User: The target is a cytoplasmic protein from Enterobacteriaceae: MVDNIEQQVYELVRPYAGTYLFNIKQVELTPEIDLDTDLSIDELEAEDLMNKFFEELNVERGNFRIETYFPNHPFSWHPFKKTEPVPVPDFTISMLIESAKAGKWLYD

The starting binder is a nanobody: QVQLVESGGGSVQPGESLRLSCQASGRLSDVLRVAWYRQAPGKQRELVARITRNGVIRYGDSAWGRFTISRDNTRNTVYLQMTSLNVEDTAVYYCNGVPRSSVDPGIKLEYWGRGTQVTVSS

Folding the sequences together gives this model.
Amino acid sequence: MVDNIEQQVYELVRPYAGTYLFNIKQVELTPEIDLDTDLSIDELEAEDLMNKFFEELNVERGNFRIETYFPNHPFSWHPFKKTEPVPVPDFTISMLIESAKAGKWLYD
Amino acid sequence: QVQLVESGGGSVQPGESLRLSCQASGRLSDVLRVAWYRQAPGKQRELVARITRNGVIRYGDSAWGRFTISRDNTRNTVYLQMTSLNVEDTAVYYCNGVPRSSVDPGIKLEYWGRGTQVTVSS
């Protein structure tokens, strides 16, 4: 039997993954898919998706904040600096699946 | 390690077109996602367009229907073709990218360019 929770997560993500120009094939969803780097999901879409995830799958939000995965500088831009990379945590379908199985968001 | 350099900015009149380039110092095929953002003075940085290594594209609301993002791995460059420009498109445009390899498990590194100025004025 296919894992029901895993299938529910794929169904929740699919509407955000399927927007392409012309007759583009549906992106195959796997646990390793990153919402940003594989699906190009932006912060607003990700926030909407995660709100549905917590509500529809009855997952406790815990310490989840969208800014963890879409960091920005909300009050100011810093016009000069050596261009240093910004660390950003992975944001994968497996993280959603494991949190749904646990009933709470597992990542800080 | 990847460095990203924007070019192609400048001053244009409303209704004109401009093409921005974001050139990667390493192999662009090793960059999972490249994006264009912009920031006007006094405003928050906003998404313009994103393209993944596999060709998945997303446009911000302000860019939809007017701008086109494309990726040329042989030239290690991502382009942003902007048409029908208006004064509200005046901003610094930033390229960013996330390369495939990371030293730390569970953490990606997001690299930012220094930006290129686009000014639209009559």

Where does it sit on the target?

Expert: Numbering sequentially along each chain, its CDR1 and CDR2 loops meet an acidic stretch from target Asp36 to Glu45, while CDR3 pairs backbones with the proline-rich segment from target Pro85 to Asp90. All structures and outcomes here come from a computer model's assessment of the interface, not from measurement. Each trial is compared with the template, the best design so far.

User: What do R50Y and L109Y do in the first trial?

Expert: They are predicted to diminish binding. Binder Tyr50 still touches target Ser40 but cannot replace arginine's salt bridge to target Asp36. Binder Tyr109 keeps leucine's proline contacts, so the lost charge is the likelier cause.

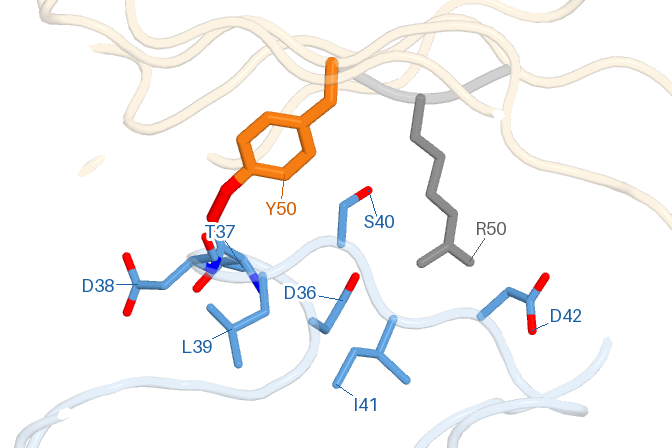
R50Y near target Asp36 and Ser40, with the old side chain gray, the new one orange and target residues blue. Each close-up shows one of several predicted models, with close polar atoms joined by dashes; the discussion ignores those that don't recur across predictions.

User: What about V56L with E110A?

Expert: The pair is predicted to be tolerated, without gain, so the template stays. Binder Leu56 retains target Leu39 but loses Tyr20 and a hydrogen bond to Ser40. Binder Ala110 keeps the backbone bond to target Val86, which needs no glutamate side chain.

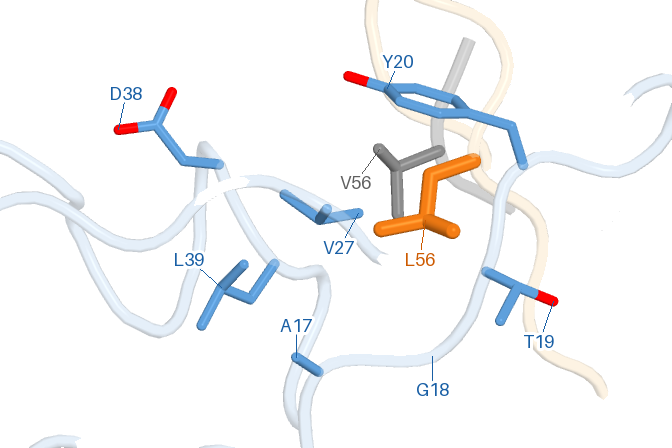
V56L beside target Tyr20 and Leu39.

User: And I51L with R58K?

Expert: Predicted binding is about unchanged, and neither is kept. Binder Lys58 preserves the salt bridge to target Glu45, suggesting that either long, positive side chain serves. Binder position 51 gives up only a glancing contact with target Ser40.

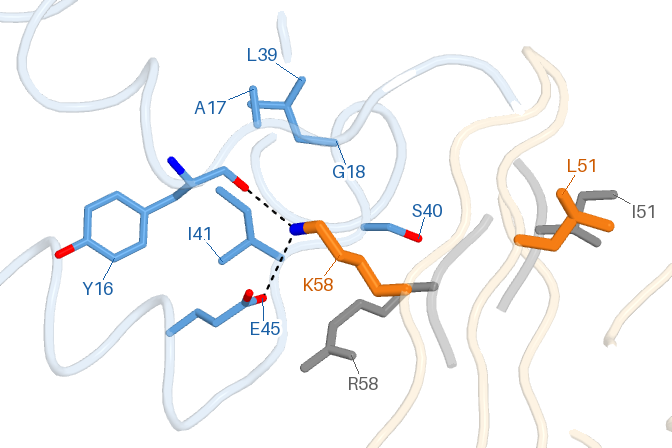
R58K and I51L near target Ser40 and Glu45.

User: How do L32S, R33V and R58A fare?

Expert: They are predicted to be very damaging, and the binder cannot be placed reliably. In the template, binder Leu32 rests on target Thr37, while the two arginines pair with target Asp36 and Glu45. Removing positive charges from this acidic site plausibly hurts, though no change is isolated.

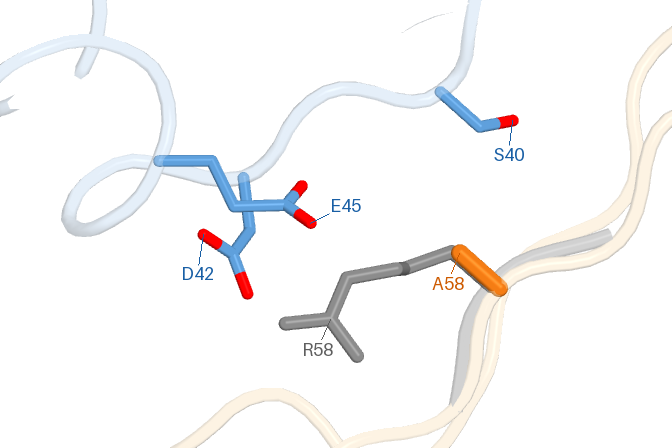
R58A laid onto the earlier design's pose, near target Ser40 and Glu45.

User: What happens with V103Y and E110M?

Expert: These are predicted to be tolerated but neutral, leaving the template as it is. Binder position 103 has no lasting contact either way. Binder Met110 keeps the backbone bond to target Val86 and adds packing against Val88, without evident benefit.

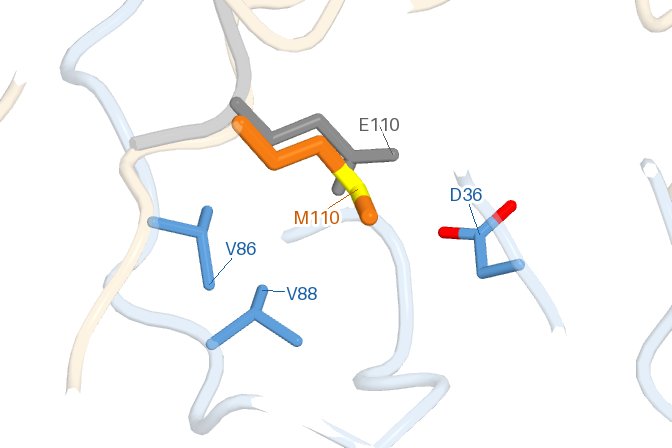
E110M beside target Val86 and Val88.

User: What about G106D with L109I?

Expert: This trial is predicted to diminish binding, and its geometry is uncertain. Binder Gly106 had a backbone bond to target Asp90, and binder Leu109 lay against target Pro85 and Pro87. The new aspartate might repel target Asp90, or isoleucine's branching might fit poorly.

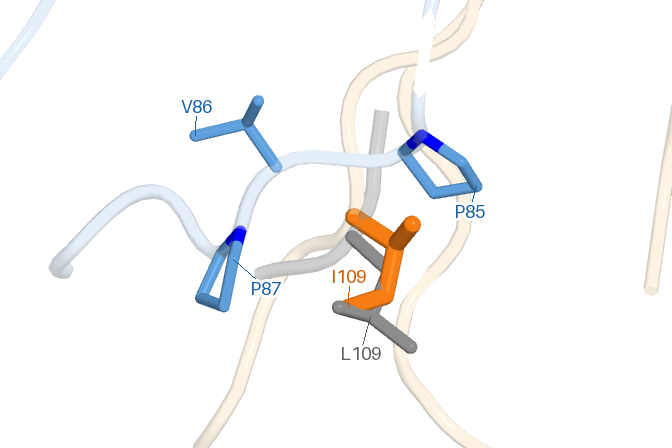
L109I near target Pro85 and Pro87.

User: And G106I with K108F?

Expert: Binding is predicted to diminish sharply, with no dependable arrangement of the complex. Binder Lys108 formed a salt bridge with target Asp34 and hydrogen bonds to the backbone of target Val88 and Pro89. Phenylalanine lacks that charge, and isoleucine may crowd the neighbouring backbone pairing.

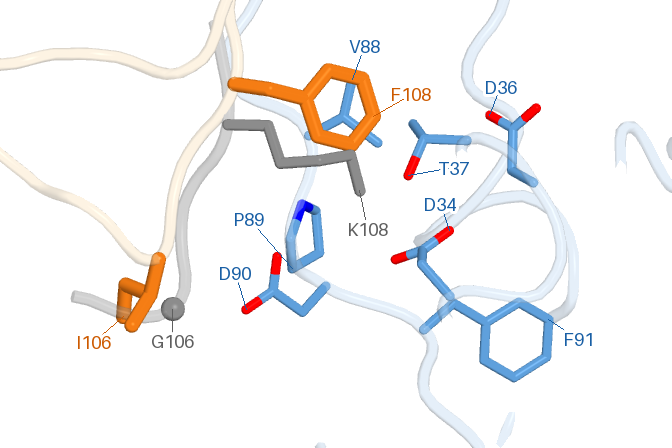
K108F and G106I near target Asp34, Val88 and Asp90.

User: How does R33L with T52S turn out?

Expert: It is predicted to be highly damaging, leaving the binder's position unresolved. Leucine cannot reproduce binder Arg33's salt bridge to target Asp36. Serine lacks a methyl group that may help binder Thr52 fit against target Asp38 and Ser40. Either could matter.

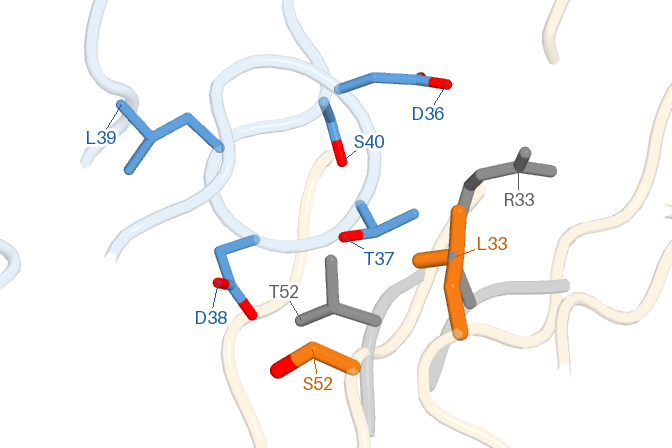
T52S and R33L near target Asp36, Asp38 and Ser40.

User: What about R50Y with I57T?

Expert: The combination is predicted to be damaging, and its contacts cannot be read reliably. Binder Ile57 had no stable contact to lose. Both trials containing R50Y fall behind, which points toward the arginine's salt bridge with target Asp36.

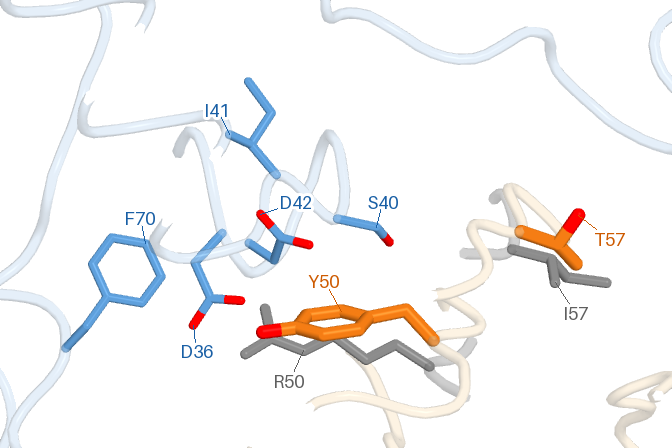
R50Y and I57T near target Asp36, Ser40 and Asp42.

User: And T52V with Y111G?

Expert: They are predicted to diminish binding greatly, and no trustworthy placement emerges. Valine removes binder Thr52's hydroxyl beside the polar target Asp38 and Ser40. Glycine removes the ring that lay on target Pro85 and may also loosen CDR3.

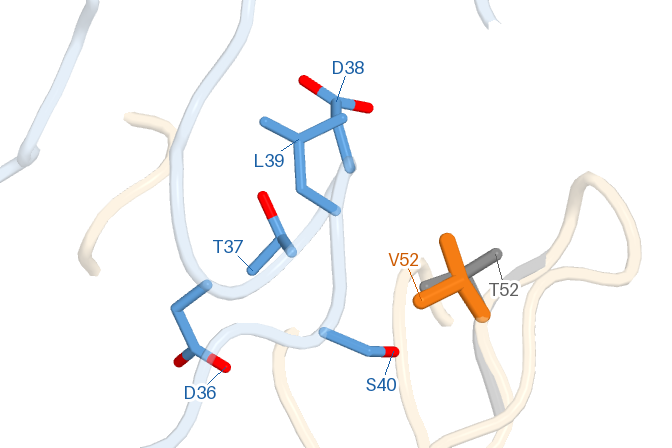
T52V laid onto the earlier design's pose, near target Asp38 and Ser40.

User: What do I57V and D104R do?

Expert: They are predicted to boost binding, and both enter the template. Unlike isoleucine, binder Val57 makes a backbone hydrogen bond with target Thr19 and touches Leu21. Target Asp42 also gains a hydrogen bond from binder Tyr37 and a salt bridge from binder Arg50. The smaller valine may let CDR2 settle closer. Binder position 104 has no persistent contact before or after, but a positive charge could suit the acidic site, so the credit cannot be divided.

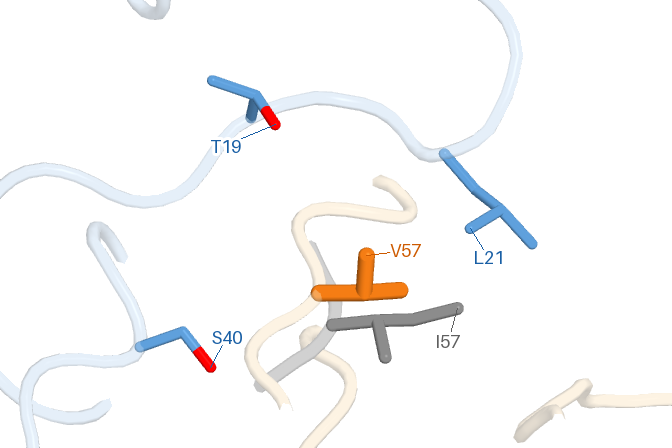
I57V beside target Thr19 and Leu21.

User: What about V57Q with Y111F?

Expert: This pair is predicted to be severely damaging. Binder Gln57 loses both target Thr19 and Leu21, and binder Tyr37 loses its bond to target Asp42. Binder Phe111 still covers target Pro85, so the longer, polar glutamine seems the likelier cause.

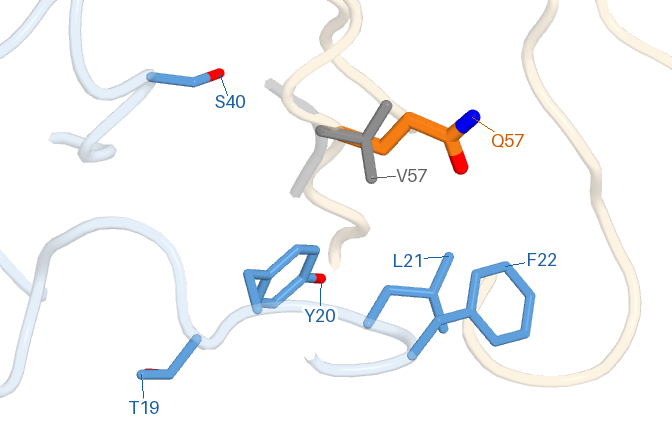
V57Q near target Thr19 and Leu21.

User: And V56T with R58H?

Expert: Predicted binding diminishes steeply. Binder Val56 nestled among target Gly18, Thr19, Tyr20, Val27 and Leu39, a largely nonpolar patch that threonine only grazes. Binder His58 touches target Tyr20 and hydrogen-bonds to Asp42, but gives up arginine's salt bridge to target Glu45 and its bonds to the backbone of target Tyr16 and Ser40.

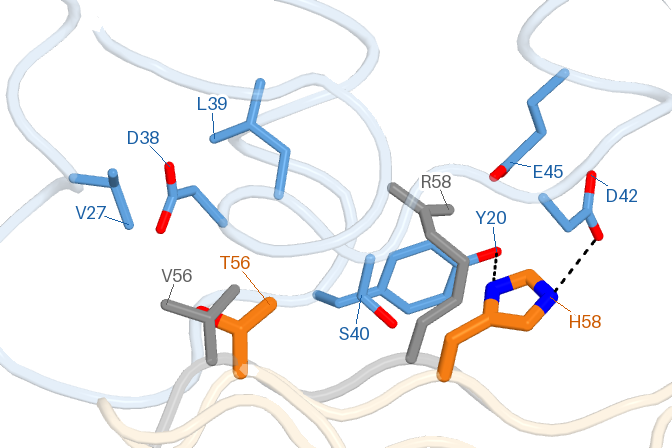
R58H and V56T near target Tyr20, Asp42 and Glu45.

User: How do G106A and L109G fare?

Expert: They are predicted to be very damaging, with no clear binding geometry. Glycine removes the side chain that met target Pro87, while alanine may disfavor the backbone shape that lets binder Gly106 pair with target Asp90.

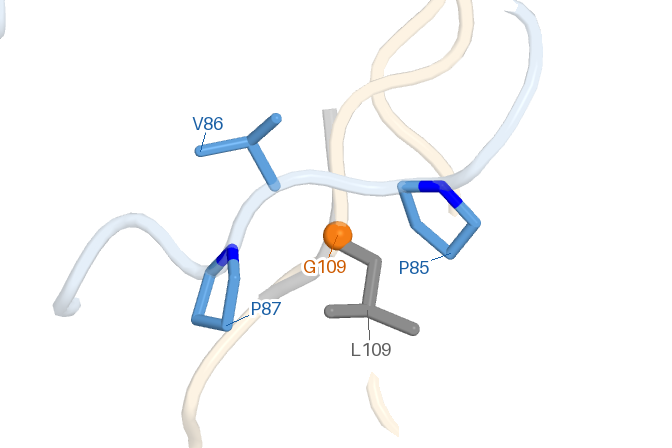
L109G near target Pro85 and Pro87.

User: What happens with N54G and E110M?

Expert: Together they are predicted to be advantageous, and both are carried forward. Binder Met110 keeps glutamate's contacts with target Val86 and Val88 and also reaches Pro71, nonpolar company that suits methionine. Binder position 54 only brushes target Tyr20 either way. Since E110M gave no gain alongside V103Y, the glycine's flexibility or the newer template may contribute.

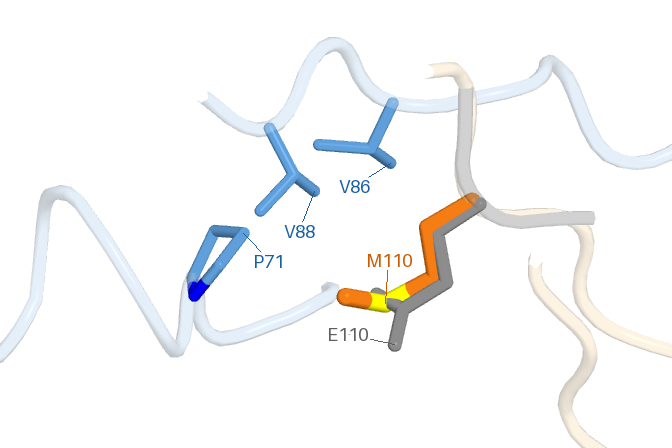
E110M among target Pro71, Val86 and Val88.

User: What about R58W with G106I?

Expert: These are predicted to diminish binding drastically, and the complex is poorly defined. Bulky, neutral tryptophan cannot supply binder Arg58's salt bridge to target Glu45. Isoleucine may also disturb the backbone bond to target Asp90.

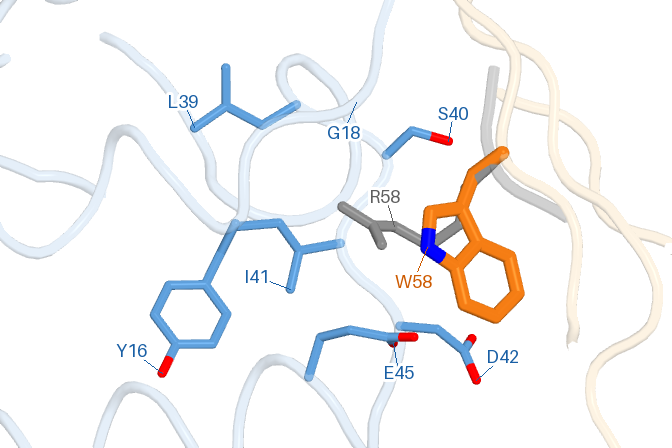
R58W laid onto the earlier design's pose, near target Tyr16, Ser40 and Glu45.

User: And V56T with L109V?

Expert: The trial is predicted to be strongly damaging. Binder Val109 keeps the contact with target Pro85, but binder Thr56 merely skims the patch around target Tyr20, Val27 and Leu39. Target Asp42 also loses its bonds to binder Tyr37 and Arg50. Threonine resembles valine in shape, so its polarity is the probable problem.

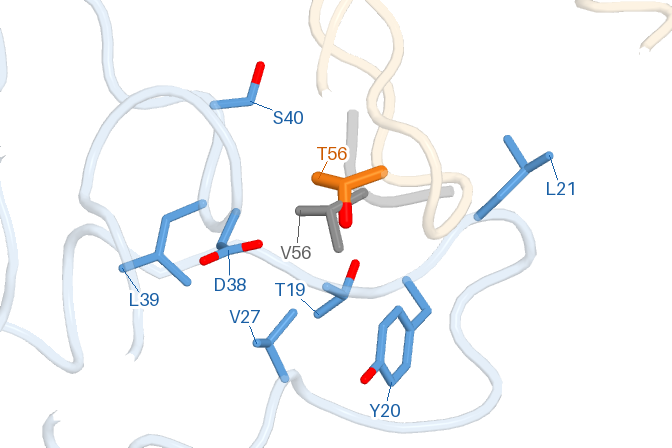
V56T near target Tyr20, Val27 and Leu39.

User: What do V31I, G55E and S102P do?

Expert: They are predicted to boost binding, and all three join the template. Binder Glu55 keeps glycine's backbone bond with target Leu21, while binder positions 31 and 102 have no consistent contact before or after. The contacts do not explain this gain.

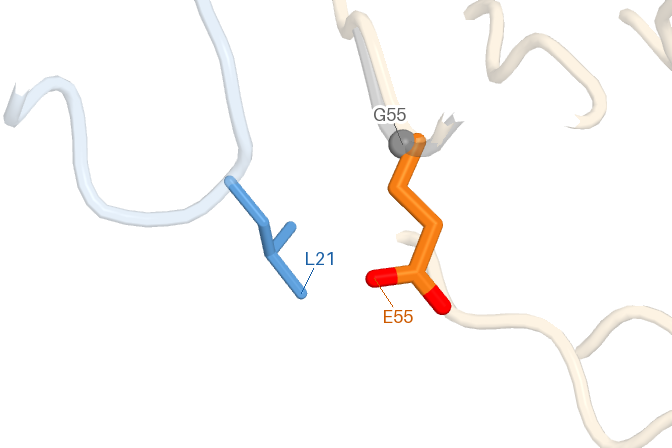
G55E beside target Leu21.

User: And I51T with R58Y?

Expert: They are predicted to be highly damaging, with no reliable placement. Binder Ile51 hardly met target Ser40, whereas binder Arg58 held target Glu45 and the backbone of target Tyr16 and Ser40. Every trial removing that positive charge fares much worse, although each includes other changes.

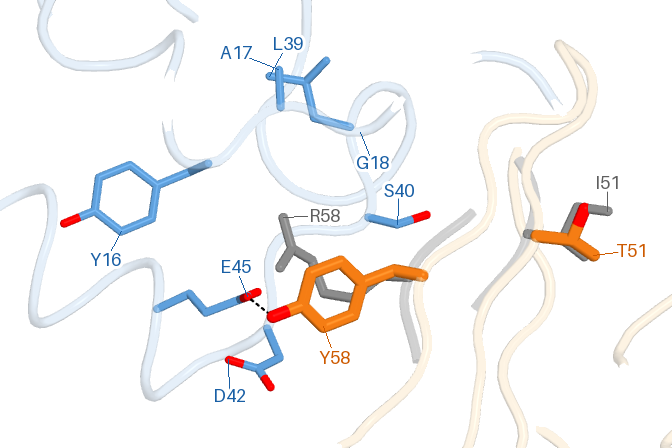
R58Y and I51T near target Tyr16, Ser40 and Glu45.

User: Which design is best overall?

Expert: The template carrying V31I, N54G, G55E, I57V, S102P, D104R and E110M is predicted to bind far better than the start, with a confidently modelled interface. Its sequence is: QVQLVESGGGSVQPGESLRLSCQASGRLSDILRVAWYRQAPGKQRELVARITRGEVVRYGDSAWGRFTISRDNTRNTVYLQMTSLNVEDTAVYYCNGVPRSPVRPGIKLMYWGRGTQVTVSS

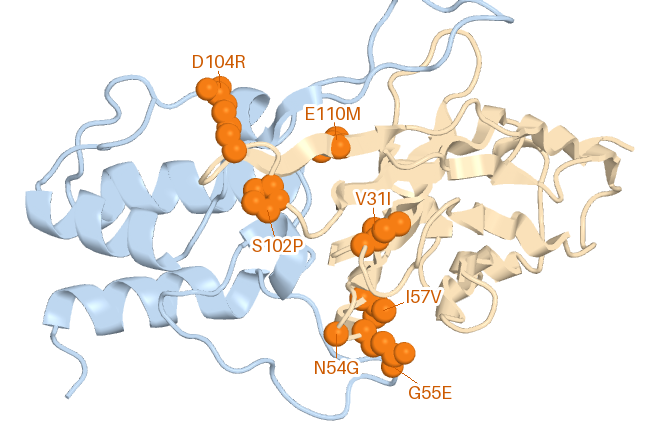
The whole final complex, with the target pale blue, the binder pale orange and side chains that differ from the start as orange spheres.

User: What does this target want from a binder?

Expert: The predictions favor positive side chains facing its acids: binder Arg33 at target Asp36, binder Arg50 at target Asp36 and Asp42, arginine or lysine at binder position 58 for target Glu45, and binder Lys108 at target Asp34 and Asp90.

In CDR2, they favor compact, nonpolar valines at binder positions 56 and 57, against the target loop around Tyr20, with binder Thr52 beside target Asp38. In CDR3, they favor backbone pairing through binder Gly106, Lys108 and Met110, with binder Ile107, Leu109 and Tyr111 covering the target's prolines.

Because changes came in groups, these preferences are inferences. The predictions argue against neutralizing those positive charges, putting polar side chains at binder positions 56 or 57, enlarging binder Gly106, or stripping away the side chains that rest on the prolines.